User: The target is a DUF1508 domain-containing protein: MAGKFEIYKDKAGEFRFRLKASNGQSILASEGYKAKSGCTNGIASVRKNAPDDARYERKTTESGKFRFNLKSGNHQIIGTSESYESESARDNGIESVKKNAPDALINDTTD

The starting nanobody, numbered sequentially rather than by an antibody scheme, is: QVQLQESGGGLVQPGGSLRLSCAASGFTLDDYLMSWVRQAPGEGREWVSSIEAGSGETYYDDSVKGRFTIARDNVKNTLYLLMDSLKSDDTAVYYCTTQIEDPEEGGIYRVWGQGTQVTVSS

Every structure and every effect on binding here is computed, not measured.

Label the binder design with S35N and D102Y as a gain, a loss or neutral for binding.

Expert: A predicted gain. In CDR1, the binder's Ser35 hydrogen-bonds to the target's Gln76, and the longer Asn35 keeps that bond. Position 102, in CDR3, makes no lasting target contact as aspartate or tyrosine, though the neighbouring Glu101 now rests against the target's Ile77. Neither edit can be credited alone. This design becomes the current lead.

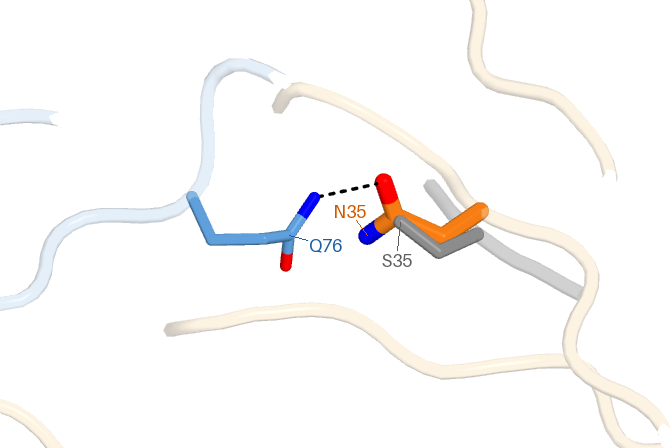
S35N beside the target's Gln76, with the old side chain gray, the new one orange and the target blue. These views use one predicted model apiece and draw its polar contacts as dashes; the text follows the consensus of the predictions, so the two can differ.

User: Would R110N make the current lead a stronger or a weaker candidate?

Expert: Much weaker, the prediction says. Arg110, in the binder's CDR3, lies against the target's Glu31, forms a salt bridge with it and hydrogen-bonds to the target's Gln76. The short, neutral asparagine offers only a hydrogen bond to Glu31. The binder also shifts, and despite some new contacts, its framework Trp47 leaves the target's Asn74. Arg110 stays.

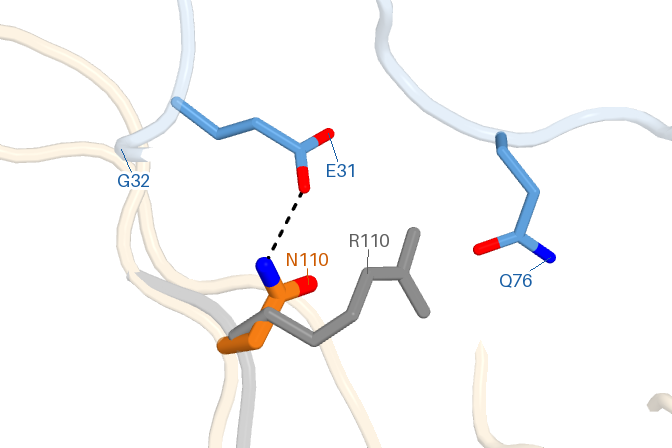
R110N with the target's Glu31, Gly32 and Gln76.

User: True or false: G106A with R110Y would cost the binder some of its binding.

Expert: True, a large loss is predicted. The binder's Gly106 has no stable contact to give up, whereas tyrosine at 110 removes the charge that pairs with the target's Glu31, making it the likelier cause. The design cannot be placed reliably on the target, so its contacts are unknown. Both edits are dropped.

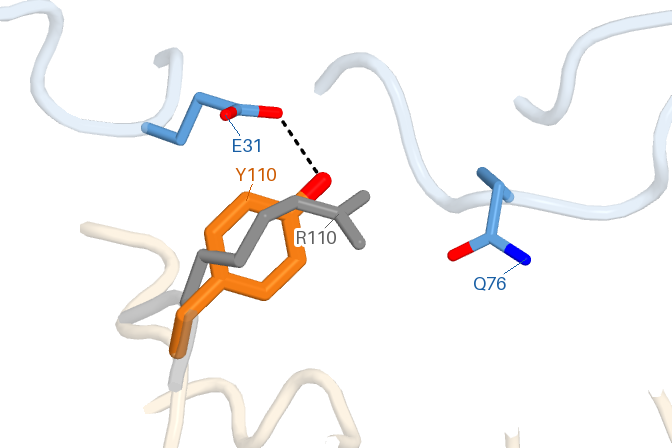
R110Y with the target's Glu31 and Gln76.

User: Does the design with S50G and R110P hold on to the target more tightly?

Expert: Seemingly not; its modelled grip loosens greatly. Ser50, in the binder's CDR2, only grazes the target's Asn74 and Gln76. Proline at 110 cannot form arginine's salt bridge and may also distort CDR3, but no trustworthy structure emerges to confirm this. The current lead stands.

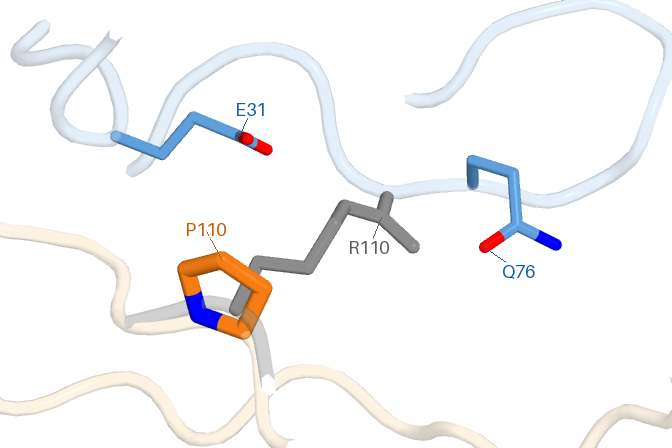
R110P with the target's Glu31 and Gln76.

User: Does G106M render the binder less effective?

Expert: No, it is predicted to bind more effectively. Where glycine has no side chain, Met106 spreads across the target's Ser26, Ile27, Leu28, Ala29, Ser81 and Glu82. Long, flexible and nonpolar, methionine probably helps by covering surface that was unused. The binder's Pro103 also meets the target's Arg67, while its Ile108 slips off the target's Ser30. G106M joins the current lead.

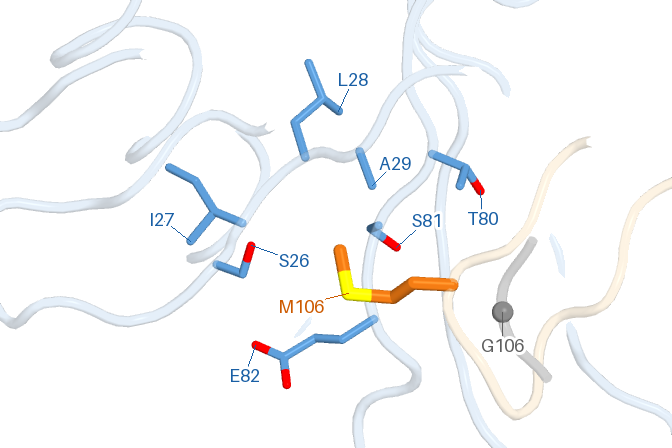
G106M with the target's Ser26 to Ala29 and Thr80 to Glu82.

User: Is L33F with R110M a gain, a loss or neutral?

Expert: A large computed loss. In the current lead, Leu33 of CDR1 leans on the target's His75. Methionine at 110 has much of arginine's length but no charge for the target's Glu31. With the binding arrangement uncertain, the phenylalanine's share of the loss cannot be judged. Neither edit is kept.

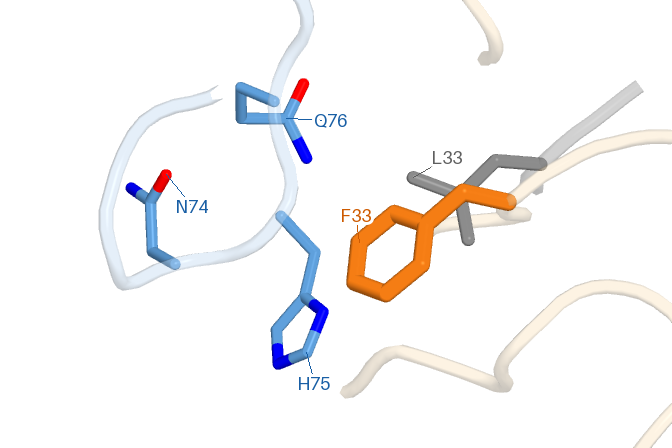
L33F with the target's Asn74, His75 and Gln76.

User: Would G107R with Y109T give a stronger or a weaker candidate?

Expert: Stronger, going by the prediction. In CDR3, Gly107 just brushes the target's Thr80, and Tyr109 lies against the target's Arg16. Afterwards Thr109 hardly reaches Arg16, and Arg107 puts a second positive charge near it. That would normally be unfavorable, so the contacts do not explain the gain. Both edits enter the current lead.

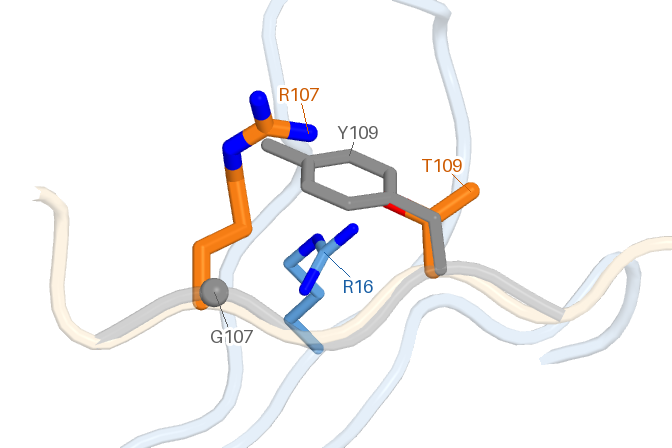
G107R and Y109T with the target's Arg16.

User: True or false: M106N with I108D would cost some binding.

Expert: True, and the expected cost is large. The binder's Ile108 nestles among the target's Ser30, Glu31, Ile77 and Thr80, while its backbone hydrogen-bonds to the target's Arg16. Aspartate would bring a negative charge beside Glu31, and asparagine at 106 lacks methionine's nonpolar reach. Either could hurt, but there is no dependable structure to inspect. The current lead is unchanged.

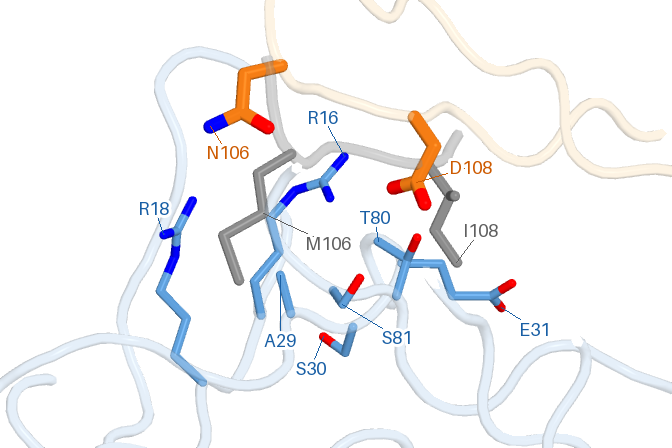
M106N and I108D laid onto the earlier design's pose, with the target's Arg16, Arg18, Ala29 to Glu31, Thr80 and Ser81.

User: Does the E101N design grip the target more tightly?

Expert: No; its predicted hold is far looser. Glu101, in the binder's CDR3, forms salt bridges with the target's Lys59 and Arg67, hydrogen-bonds to its Asn69 and touches its Ile77. Asn101 hydrogen-bonds to the target's Asn69 and Thr80 but loses the salt bridges. Neutral hydrogen bonds appear to be a poor substitute for charge pairing at this basic patch, so Glu101 stays.

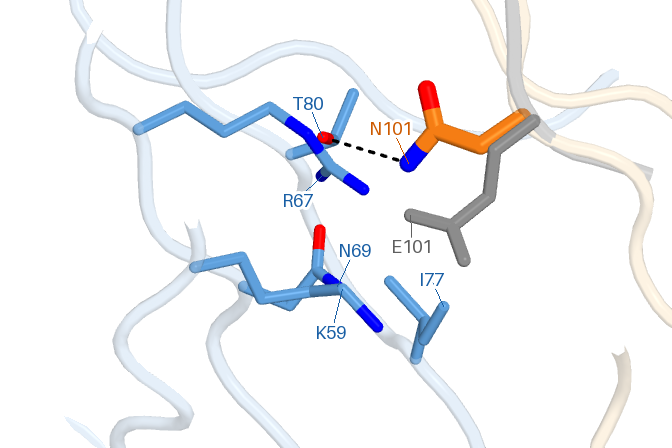
E101N with the target's Lys59, Arg67, Asn69, Ile77 and Thr80.

User: Do L33Y and R110Q make the binder less effective?

Expert: Yes, far less effective in the prediction. The binder's Tyr33 meets the target's His75 as leucine does, but Gln110 scarcely reaches the target's Glu31 and Gln76. The binder's Trp47 also parts from the target's Asn74. The missing salt bridge is the probable cause, though the edits are not separated. Both are discarded.

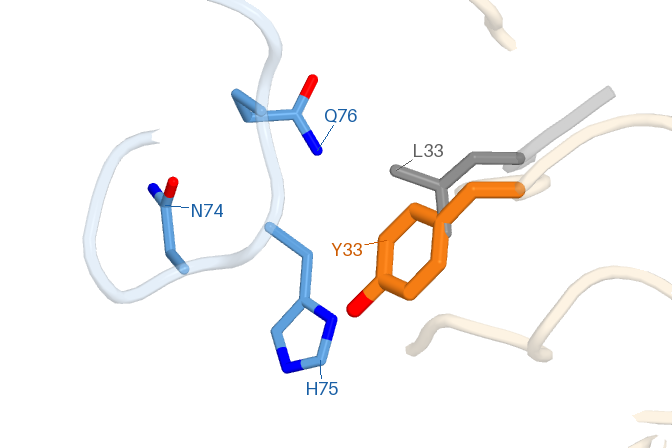
L33Y with the target's Asn74, His75 and Gln76.

User: Label I108Y with R110E as a gain, a loss or neutral.

Expert: A heavy predicted loss. The binder's Tyr108 keeps isoleucine's side-chain neighbours and adds hydrogen bonds to the target's backbone at Glu31, Ile77, Ile78 and Gly79. However, Glu110 sets a negative charge against the target's Glu31, which also loses its hydrogen bond from the binder's Gln99. Turning attraction into repulsion plausibly outweighs anything tyrosine adds. The current lead remains.

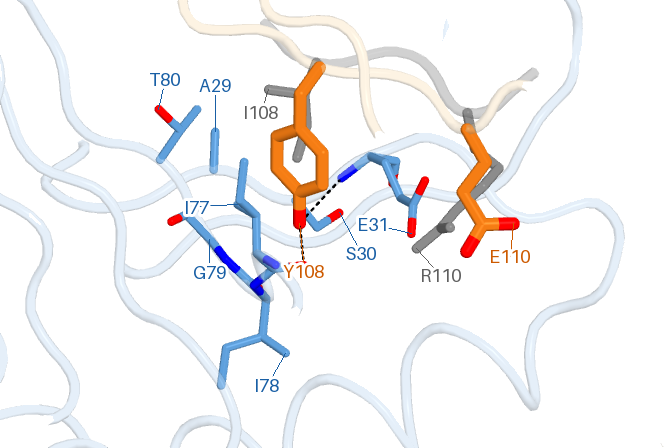
I108Y and R110E with the target's Ala29 to Glu31 and Ile77 to Thr80.

User: Would P103E with R107Q be a stronger or a weaker candidate?

Expert: Weaker, as computed. Glu103, in CDR3, keeps proline's contact with the target's Arg67 and adds the target's Thr61, without forming a salt bridge. The binder's Gln107 settles against the target's Arg16, removing the pairing of like charges. Both changes look harmless, so the contacts leave this loss unexplained. Neither carries forward.

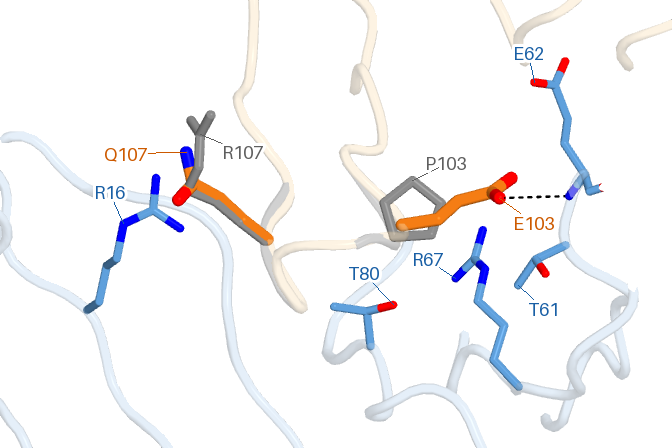
P103E and R107Q with the target's Arg16, Thr61, Glu62, Arg67 and Thr80.

User: True or false: Y59F would cost the binder some of its binding.

Expert: False; predicted binding stays about the same. Tyr59, in the binder's CDR2, rests on the target's His75, and phenylalanine does likewise. The ring seems to supply the contact, with little help from the hydroxyl. The current lead keeps Tyr59.

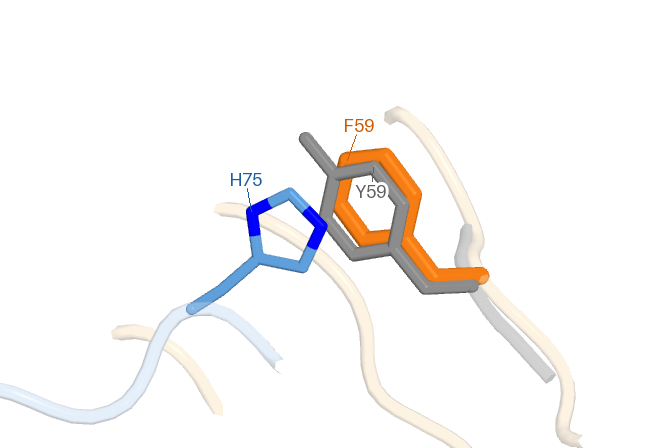
Y59F with the target's His75.

User: Does the design with P103Y and M106V hold on more tightly?

Expert: Seemingly not; the modelled grip is much weaker. The binder's Tyr103 finds no consistent partner, giving up proline's contact with the target's Arg67. Short, branched Val106 reaches only Glu82 of the target patch that methionine covers, and the binder's Glu101 now sits near the target's like-charged Glu57. Lost packing at either edited position could be responsible. Both edits are set aside.

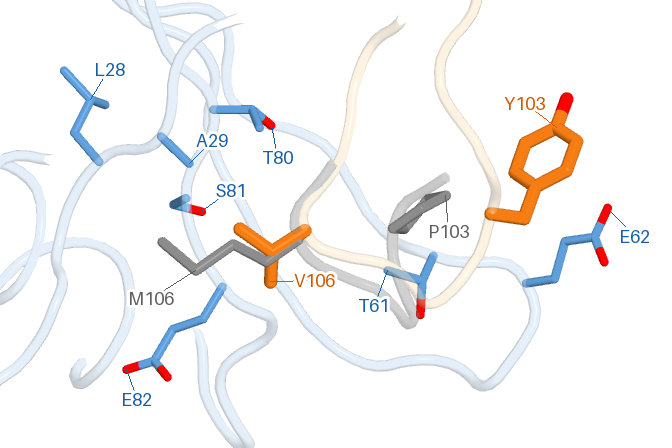
M106V and P103Y with the target's Leu28, Ala29, Thr61, Glu62 and Thr80 to Glu82.

User: Does R110K render the binder less effective?

Expert: Yes, it is expected to bind less well. Lys110 still touches the target's Glu31, but forms neither the salt bridge nor the hydrogen bond to the target's Gln76. The loss is milder than with R110N, which suggests that positive charge helps, while arginine's longer reach and forked, hydrogen-bonding tip do the rest. Arg110 is retained.

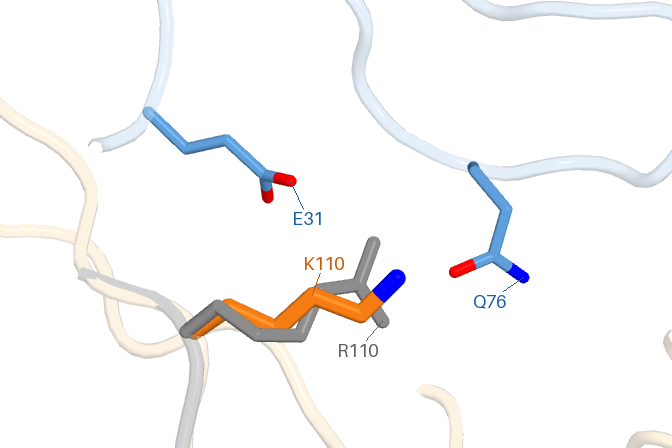
R110K with the target's Glu31 and Gln76.

User: Gain, loss or neutral for Q99V with P103Q?

Expert: A large loss is predicted. Gln99, in the binder's CDR3, hydrogen-bonds to the target's Glu31 and to the backbone of its Ile77. Valine's side chain can do neither and only skims them, and the binder's Arg110 loses its bond to the target's Gln76. Gln103 does contact the target's Thr61, Arg67 and Ser83, so suspicion falls mainly on Q99V, though no design tests it alone. The current lead holds.

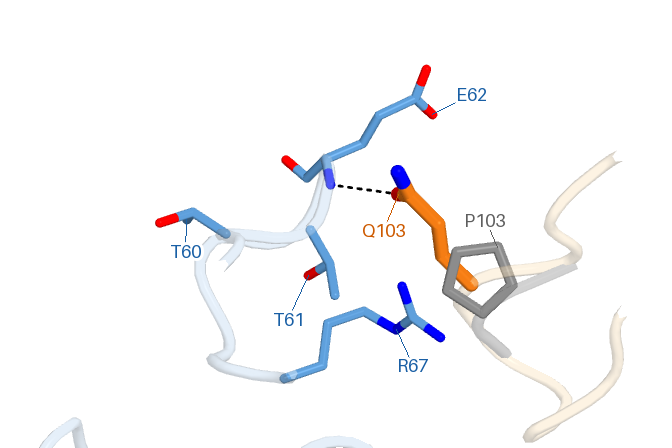
P103Q with the target's Thr60, Thr61, Glu62 and Arg67.

User: Would P103D with M106Q make a stronger or a weaker candidate?

Expert: Weaker, the prediction suggests. The binder's Asp103 gains a salt bridge with the target's Arg67. Gln106 hydrogen-bonds to the backbone of the target's Thr80 and stays against its Ala29, Ser81 and Glu82, but leaves Ser26, Ile27 and Leu28. The new polar contacts apparently fail to repay the loss of methionine's packing, or perhaps of proline's rigidity. Neither edit is adopted.

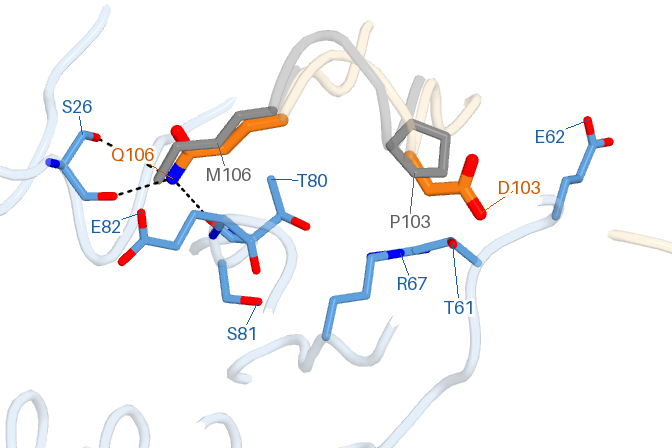
M106Q and P103D with the target's Ser26, Thr61, Glu62, Arg67 and Thr80 to Glu82.

User: True or false: P103W with R110Y would cost some binding.

Expert: True; computed binding falls sharply. Bulky tryptophan replaces the compact proline beside the target's Arg67, and tyrosine removes the charge facing the target's Glu31. No credible placement is found, so the new contacts are unknown, but the result fits every other design lacking Arg110. Both edits are left out.

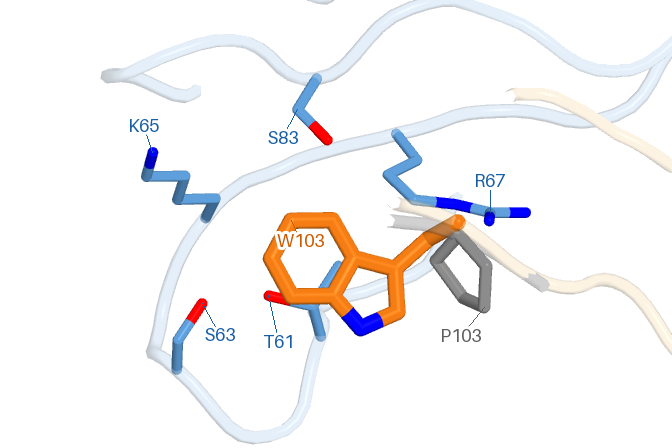
P103W with the target's Thr61, Ser63, Lys65, Arg67 and Ser83.

User: Which design is best overall?

Expert: The current lead, carrying S35N, D102Y, G106M, G107R and Y109T. It is predicted to bind far better than the starting nanobody, and its interface is modelled with confidence.

Its sequence is: QVQLQESGGGLVQPGGSLRLSCAASGFTLDDYLMNWVRQAPGEGREWVSSIEAGSGETYYDDSVKGRFTIARDNVKNTLYLLMDSLKSDDTAVYYCTTQIEYPEEMRITRVWGQGTQVTVSS

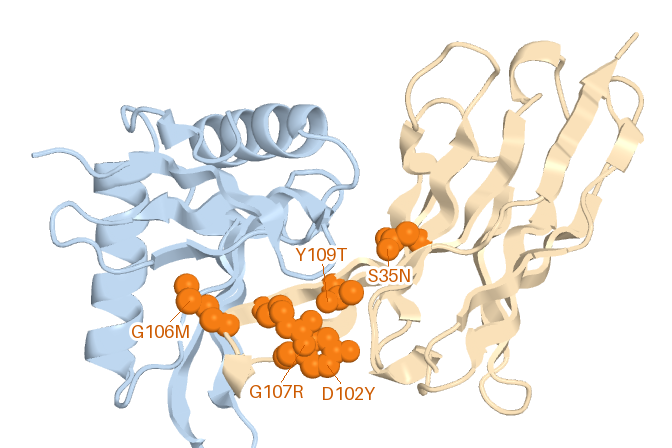
The whole final complex, with the target pale blue, the binder pale orange and the side chains that differ from the start as orange spheres.

User: What does this target want from a binder?

Expert: The predictions favor a CDR3 that matches the target's charges and covers the surface nearby. Single edits give the clearest evidence: arginine at binder position 110 for the target's Glu31 and Gln76, glutamate at 101 for its Lys59 and Arg67, and a long nonpolar methionine at 106 across its Ser26 to Ala29, Ser81 and Glu82. Paired edits suggest, less firmly, keeping the binder's hydrogen-bonding Gln99, compact Pro103 and hydrophobic Ile108.

Outside CDR3, the binder's Leu33, Asn35, Trp47 and an aromatic ring at 59 hold the target's loop from Asn74 to Gln76. The binder's Tyr102, Arg107 and Thr109 belong to favored designs, but their individual roles are unresolved.

The predictions argue against replacing Arg110, even with lysine, against neutralizing Glu101, and against placing acidic side chains near the target's Glu31. Designs that trade Met106 for a shorter or polar residue also fare worse, even when they gain hydrogen bonds or a salt bridge.